# Fitting a minibinder to a moss cysteine proteinase inhibitor

A proline followed by two glycines marks this binding site: a rigid, nonpolar ring beside a stretch of bare loop backbone. The target is a cysteine proteinase inhibitor from Bryopsida, and the binder is an 82-residue helical minibinder. Every structure and binding outcome here is computed rather than measured.

Target sequence: MLGGKKEVDVQDTNSLEIDELANFAVSEHNNRQNSLEKMNLSKVISCHKQVVSGLMYHFVLEVEQGSQPKQYEAKVWVKPGGASKKLEEFKPKDA

Starting binder: LRRTARRIMRRIVEILLRYRERGGDLKGLNPRYFDQLAEFLADAEDPEEFIRELIDDLAEAFDLPRSIYDELLRAARRILNQ

Backbone model:
Amino acid sequence: MLGGKKEVDVQDTNSLEIDELANFAVSEHNNRQNSLEKMNLSKVISCHKQVVSGLMYHFVLEVEQGSQPKQYEAKVWVKPGGASKKLEEFKPKDA
Amino acid sequence: LRRTARRIMRRIVEILLRYRERGGDLKGLNPRYFDQLAEFLADAEDPEEFIRELIDDLAEAFDLPRSIYDELLRAARRILNQ
């Protein structure tokens, strides 16, 4: 059976784990961008989970960069068993 | 099926943690991962296939021995059929 996306209630249980993954996405993006003006996570706007080989988390994030609020889309892949994770996508939502 | 799905995930974690206590290599295992899968199993059209695919993925990711693979399948199927 193909894995569909399921919405995660970002204001309910598991919010700590979701925040950890969202912060991982922002931190990894900062490291890739040579970090002169770092993004800071403001909040998770939405999150959807998808079963793949592992779990793919699809985020819409609000971040602050240079005191400007911005929205980004991010994909974080958590490998089977939770062994590791990778940032697969991080792009401006309005792009 | 939500309670049954959570019981299955808990049992899978218990078997894996016991294997790790006995020296099994489960580098990076995160039990909370299985909490995230319970709702998918609860909504699966074919729960047995979902379980098999999950255990296949775990076996490949951690190079699980055949005995652990078989134990996971038997235990999960037992709970599913209760």
């Amino acid at each position: 059976m193909l894995g569909g996306k399921k919405e995660v209630d970002v204001q309910d249980t598991n919010s700590l784990e979701i925040d950890e993954l969202a912060n991982f996405a922002v931190s990894e993006h900062n490291n890739r961008q040579n970090s002169l003006e770092k993004m800071n996570l403001s909040k998770v706007i939405s999150c959807h989970k998808q079963v793949v080989s592992g779990l793919m988390y699809h985020f819409v994030l609000e971040v602050e960069q240079g005191s400007q609020p911005k929205q980004y889309e991010a994909k974080v892949w958590v490998k089977p068993g939770g062994a590791s994770k990778k940032l697969e996508e991080f792009k401006p939502k309005d792009a | 099926l939500r309670r049954t799905a959570r019981r299955i995930m808990r049992r899978i974690v218990e078997i894996l943690l016991r294997y790790r206590e006995r020296g099994g290599d489960l580098k990076g295992l995160n039990p909370r991962y299985f909490d995230q899968l319970a709702e998918f199993l609860a909504d699966a059209e074919d729960p047995e296939e979902f379980i098999r695919e999950l255990i296949d993925d775990l076996a490949e990711a951690f190079d699980l021995p055949r005995s652990i693979y078989d134990e996971l399948l038997r235990a999960a199927r037992r709970i599913l059929n209760q």

The proline is target P80, followed by G81, G82 and A83, while nearby strands present K49, V51 and L55. Binder helix 2 lies across this surface with Y33, Q36, L37 and F40. Binder helix 3 meets the proline loop with D57 and F62, and binder N30 makes a backbone-to-backbone hydrogen bond with target G81.

All mutations are in the binder. Each mutant is made from, and compared with, the best design so far, called the working design.

## 1. Q36→T

With Q36→T, the binder is predicted to bind more strongly. On helix 2, threonine keeps glutamine's contact with target K49 and L55, though here without the hydrogen bond to K49. Binder L37 now reaches target V51 and binder A61 reaches target P80, while binder E39 loses its salt bridge to K49. The shorter side chain may let the helices settle closer. T36 is carried forward.

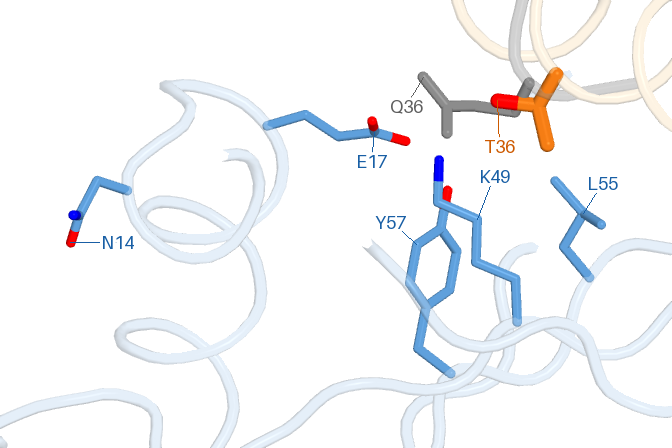
Q36→T, with the old side chain gray, the new one orange, and target residues including K49 and L55 blue. Only one of the repeated predictions is pictured each time, with dashes for its possible hydrogen bonds; the text counts only contacts that most of the models share.

## 2. L29→Y and D57→V

This mutant's predicted binding underperforms the working design. Loop residue Y29 gains a backbone hydrogen bond to target G81, but on helix 3, V57 only grazes target S53 and P80, where aspartate sits snugly. Binder Y33 also loses target G82. A looser fit around the proline loop may outweigh the gains, although neither mutation can be blamed alone.

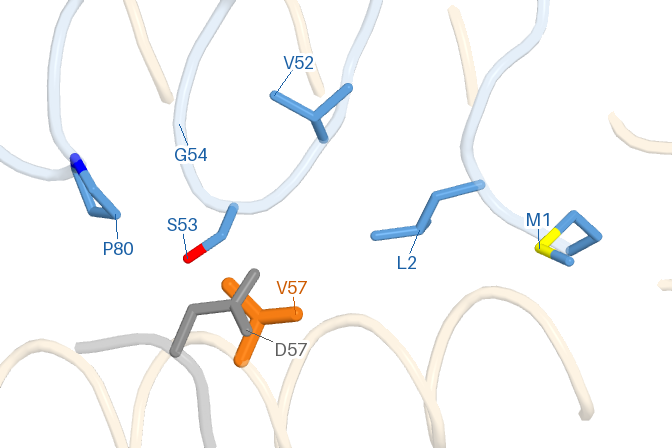
D57→V beside target L2, S53 and P80.

## 3. Y33→R and T36→A

The predicted call for Y33→R with T36→A is greatly reduced binding. The mutant cannot be placed reliably on the target. In the working design, Y33 lies against target G54, L55, P80, G81 and G82, and T36 against target K49 and L55. Flexible, charged arginine is probably a poor substitute for a ring on this uncharged surface, and alanine offers less to pack with.

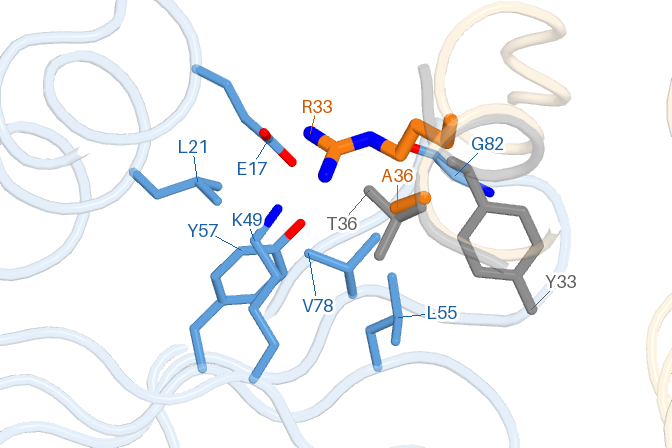
Y33→R and T36→A, overlaid on the earlier design's pose, near target K49, L55 and G82.

## 4. F40→W

Carrying F40→W, the binder is severely impaired in predicted binding. Phenylalanine on helix 2 rests against target K6, K49 and V51, where lysine's hydrocarbon stem and valine can both support a ring. Tryptophan gives no dependable arrangement of the complex. Being aromatic is evidently not enough, and the larger ring may simply not fit.

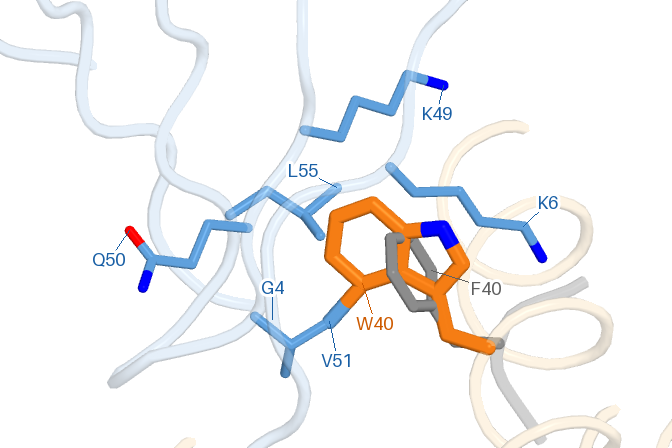
F40→W among target K6, K49 and V51.

## 5. F50→H and D57→I

Given F50→H and D57→I, the binder is expected to bind worse. On helix 3, position 50 leaves target V51 for target L2. I57 retains target S53 and P80 and also reaches L2, while binder E39 loses its hydrogen bond to target K6. Contacts near the target's N-terminus may not repay the loss of a nonpolar ring against valine, but the two mutations are not separated.

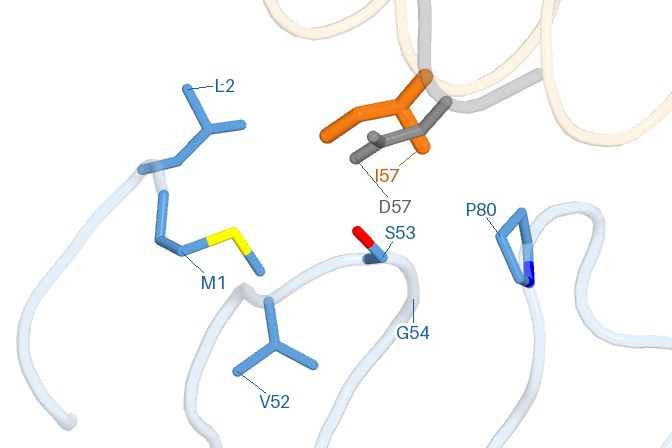
D57→I near target L2, S53 and P80.

## 6. F40→I and E53→N

Computed binding after F40→I and E53→N is much weaker. Beforehand, F40 contacts target K6, K49 and V51, and E53 on helix 3 touches target M1; afterwards, no trustworthy complex emerges. Together with the tryptophan result, this suggests that position 40 needs phenylalanine's particular shape, though N53 may contribute.

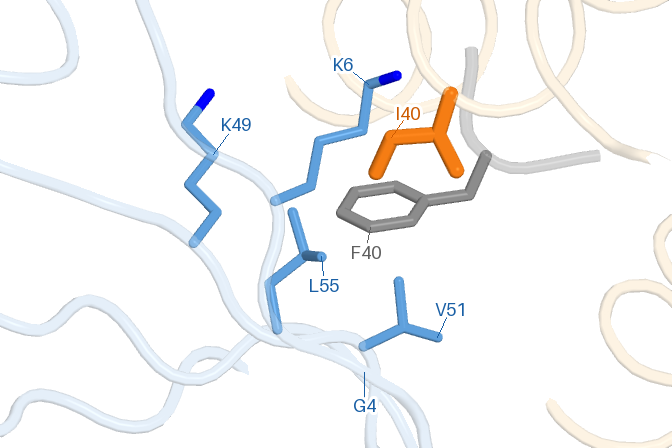
F40→I with target K6, K49 and V51.

## 7. N30→D and L37→M

With N30→D and L37→M, the binder is predicted to bind more strongly. Loop residue D30 preserves the backbone hydrogen bond to target G81 and the contact with G82. On helix 2, M37 spans target V51 and L55, where leucine reaches only V51, and binder R32 gains a salt bridge to target E20. Flexible methionine plausibly fills the nonpolar patch better, but the credit belongs to the pair. Both join the working design.

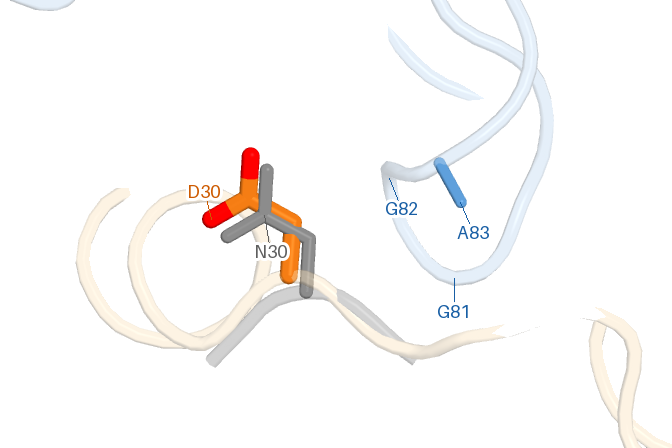
N30→D alongside target G81, G82 and A83.

## 8. Y33→N

In predicted binding, the Y33→N mutant falls far below the working design. The ring that covers target G54, L55 and the proline loop is gone, and the binder finds no convincing position. This single mutation isolates the tyrosine's importance. Glycines leave backbone exposed for a flat ring to lie on, and asparagine is probably too small and polar to cover it.

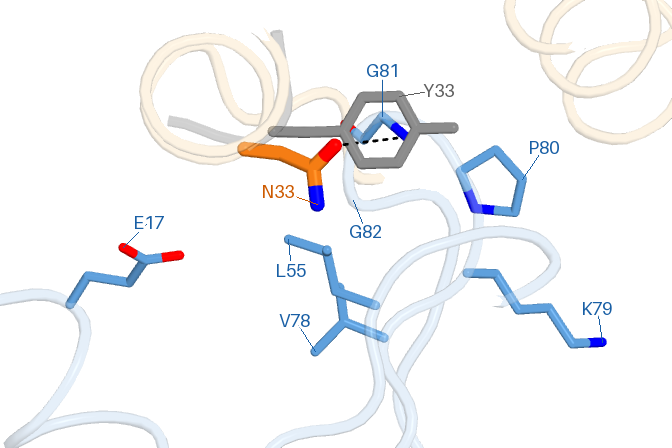
Y33→N facing target L55, P80, G81 and G82.

## 9. T36→L and Y69→F

For T36→L with Y69→F, the prediction is sharply reduced binding. In the current working design, T36 hydrogen-bonds to target K49. Leucine touches target K49 and L55 but has no hydroxyl to make that bond, and binder M37 and E53 lose target V51 and M1, respectively. Position 69, on helix 4, has no lasting target contact with either ring, so any effect there is presumably indirect.

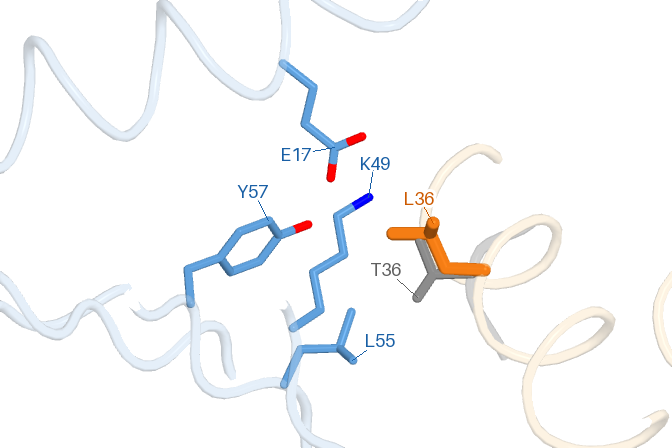
T36→L beside target K49, L55 and Y57.

## 10. M37→Y

Carrying M37→Y, the binder is impaired in modelled binding. Tyrosine keeps target L55 and hydrogen-bonds to the backbone of target G81, but gives up V51. Neighbouring binder Y33 shifts from target G54, P80 and G81 toward E17, Y57 and V78. The bulky new ring seems to displace Y33, a cost that its hydrogen bond does not recover.

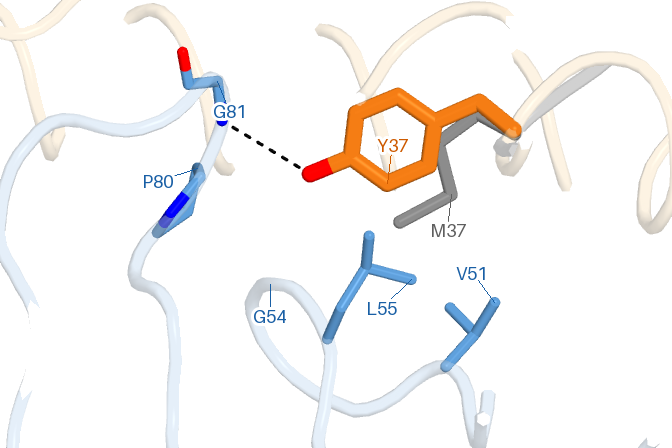
M37→Y among target V51, L55 and G81.

## 11. L29→Y and Y33→L

Given L29→Y and Y33→L, the binder is expected to bind far worse. Its placement on the target becomes uncertain. In the working design, L29 only brushes target G81, whereas Y33 covers the proline loop. The loss of Y33 is therefore the likelier cause, which would mean that a branched nonpolar side chain cannot stand in for the ring.

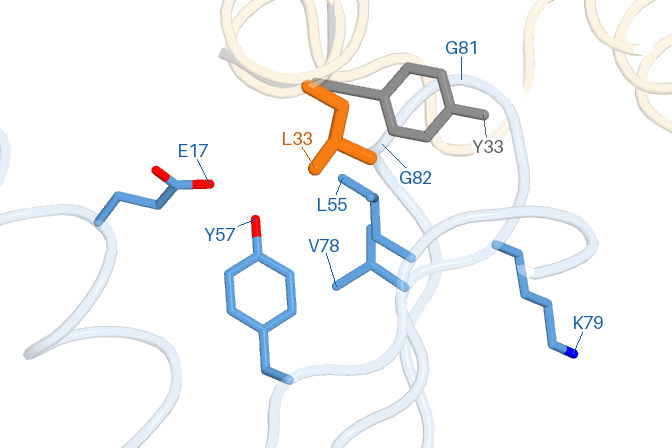
Y33→L, overlaid on the earlier design's pose, near target L55, G81 and G82.

## 12. L58→V and A61→Q

Predicted binding after L58→V and A61→Q is stronger. Both sit on helix 3, where the original residues touch target P80. The smaller V58 largely withdraws, while the longer Q61 keeps P80 and extends to target A83. Binder L29 also settles against target G81. The pair may redistribute bulk to follow the loop more closely, and both are carried forward.

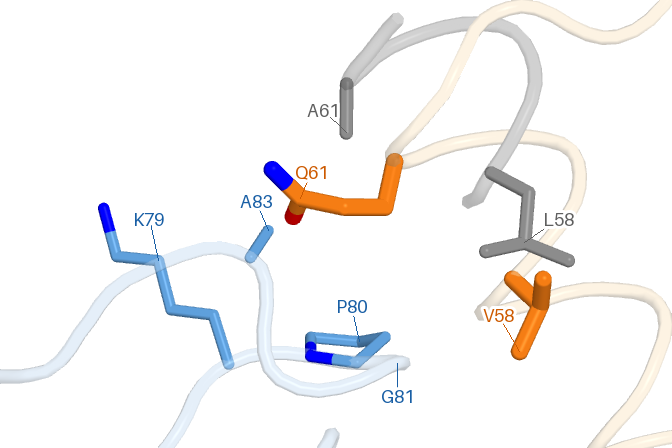
A61→Q and L58→V around target P80, G81 and A83.

## 13. K27→E

With K27→E, the binder is predicted to bind about as strongly as before. Either residue at this loop position only skims target A83, which probably explains why reversing the charge matters so little. The working design keeps K27.

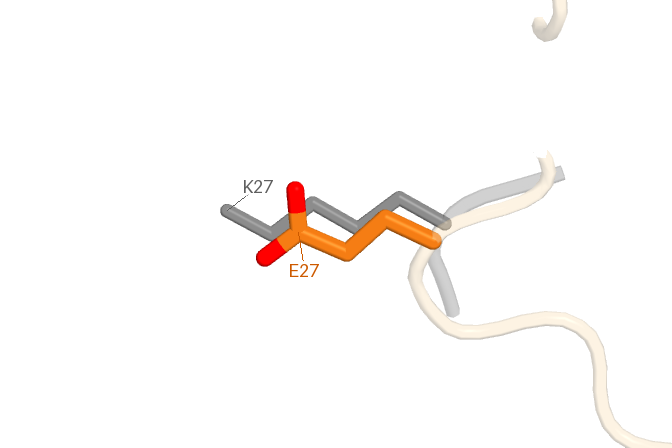
K27→E, with no target residue close enough to be drawn.

## 14. Y33→N and F50→D

This mutant's computed binding greatly underperforms the working design. No reliable complex is found once the rings facing the target's proline loop and V51 become small polar groups. Y33→N is already very damaging alone, so the result says little about D50.

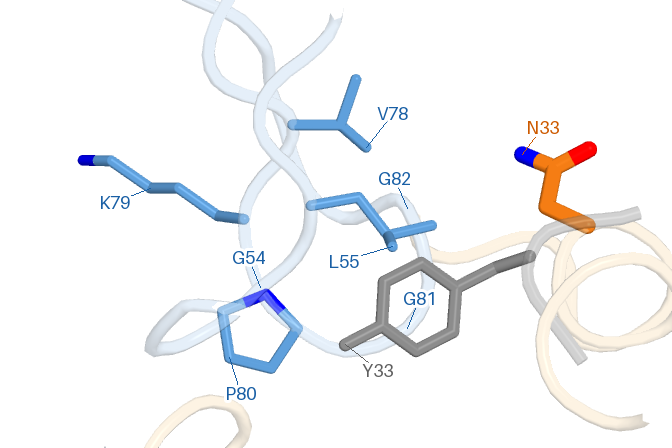
Y33→N, overlaid on the earlier design's pose, with target G54, L55, P80 and G81.

## 15. L54→E

The predicted call for L54→E is a large loss of binding. L54 on helix 3 has no persistent contact with the target, yet the mutant has no well-defined bound position, so direct contacts do not explain the result. The leucine may support the binder's own helix packing, where burying a charge would be costly.

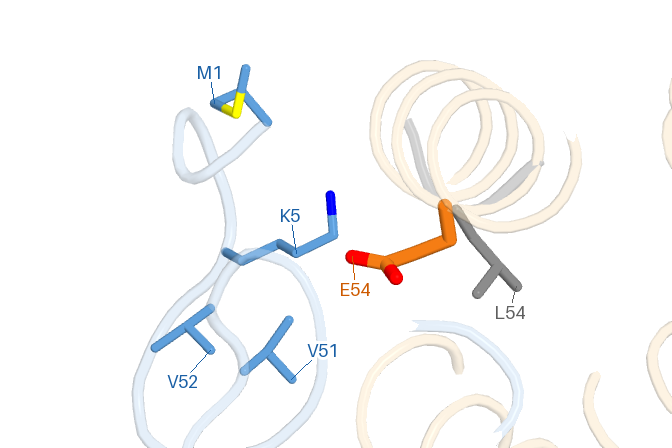
L54→E, overlaid on the earlier design's pose, near target M1, V51 and V52.

## 16. D30→V and M37→Q

Carrying D30→V and M37→Q, the binder is heavily impaired in predicted binding. V30 retains the hydrogen bond to target G81, which uses only backbone atoms. Q37 scarcely reaches target V51 and L55, and binder R32 switches its salt bridge from target E20 to E17. Glutamine resembles methionine in length, but its amide likely suits that nonpolar patch poorly; V30 could also contribute.

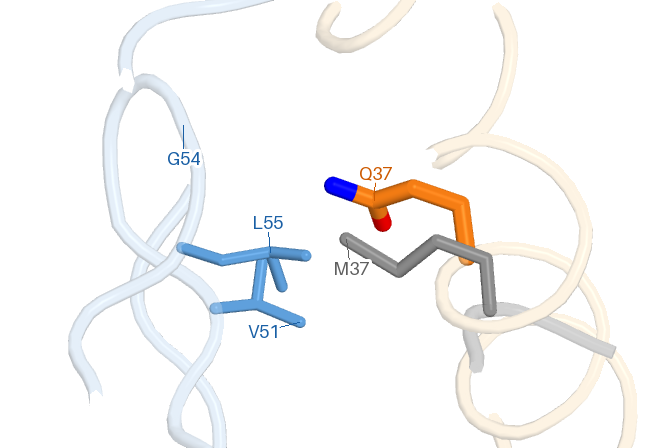
M37→Q facing target V51, G54 and L55.

## 17. F34→Y

Given F34→Y, the binder is expected to bind worse. Either ring on helix 2 lies against target G81, so the contacts offer no explanation. The added hydroxyl may lack room or a hydrogen-bonding partner.

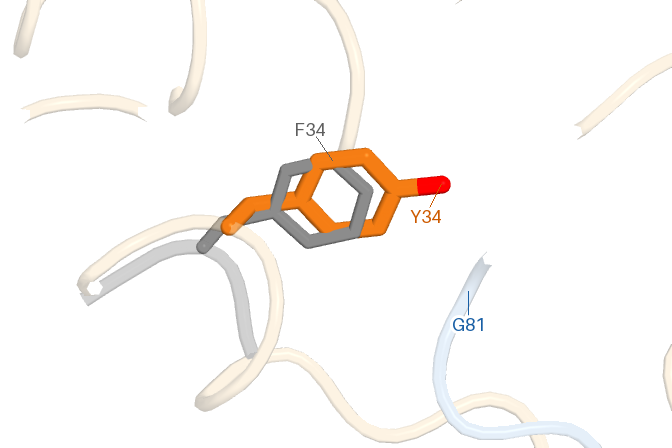
F34→Y next to target G81.

## 18. T36→L and F62→Y

Modelled binding after T36→L and F62→Y is weaker. Leucine again forfeits the hydrogen bond to target K49. On helix 3, Y62 keeps target A83 but loses G81, and binder R32 parts from target E17. Both mutants containing L36 fare worse, which points toward a preference for threonine, although each carries a second mutation.

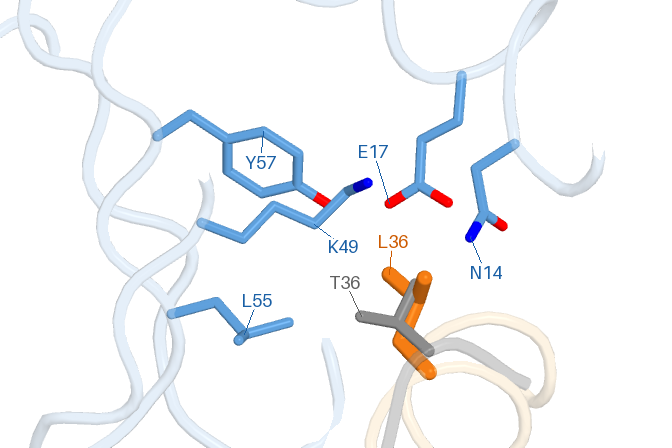
T36→L near target E17, K49 and L55.

## What this target wants from a binder

The best design carries N30→D, Q36→T, L37→M, L58→V and A61→Q, and is predicted to bind far better than the starting binder, with a confidently modelled interface.

Final binder: LRRTARRIMRRIVEILLRYRERGGDLKGLDPRYFDTMAEFLADAEDPEEFIRELIDDVAEQFDLPRSIYDELLRAARRILNQ

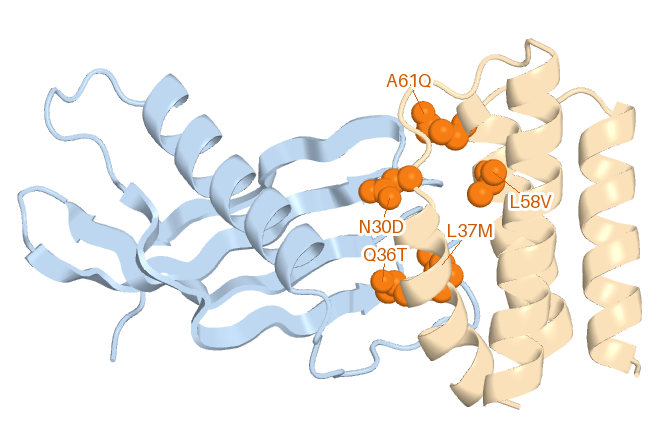
The final complex, with the target pale blue, the binder pale orange, and side chains that differ from the start as orange spheres.

The predictions favor two well-fitted rings on binder helix 2: tyrosine at 33, over target G54, L55 and P80 through G82, and phenylalanine at 40, against target V8, K49 and V51. Between them, they favor a small hydrogen-bonding residue at 36 for target K49 and a flexible nonpolar one at 37 across target V51 and L55. Binder R32 adds a salt bridge to target E20, and binder F50 further covers target V51.

Around the proline loop, the favored arrangement has binder residue 30 bonded through its backbone to target G81, with binder L29, F34 and F62 against the same glycine. Binder D57 and Q61 meet target P80, with Q61 supported only in combination with V58.

The predictions argue against removing the ring at binder position 33, enlarging it at 40, putting tyrosine at 34 or 37, or charging 54. Less directly, the paired mutations discourage leucine at 36, glutamine at 37, isoleucine at 40 and branched nonpolar residues at 57. New contacts appear to help only when the rings at 33 and 40 can stay seated.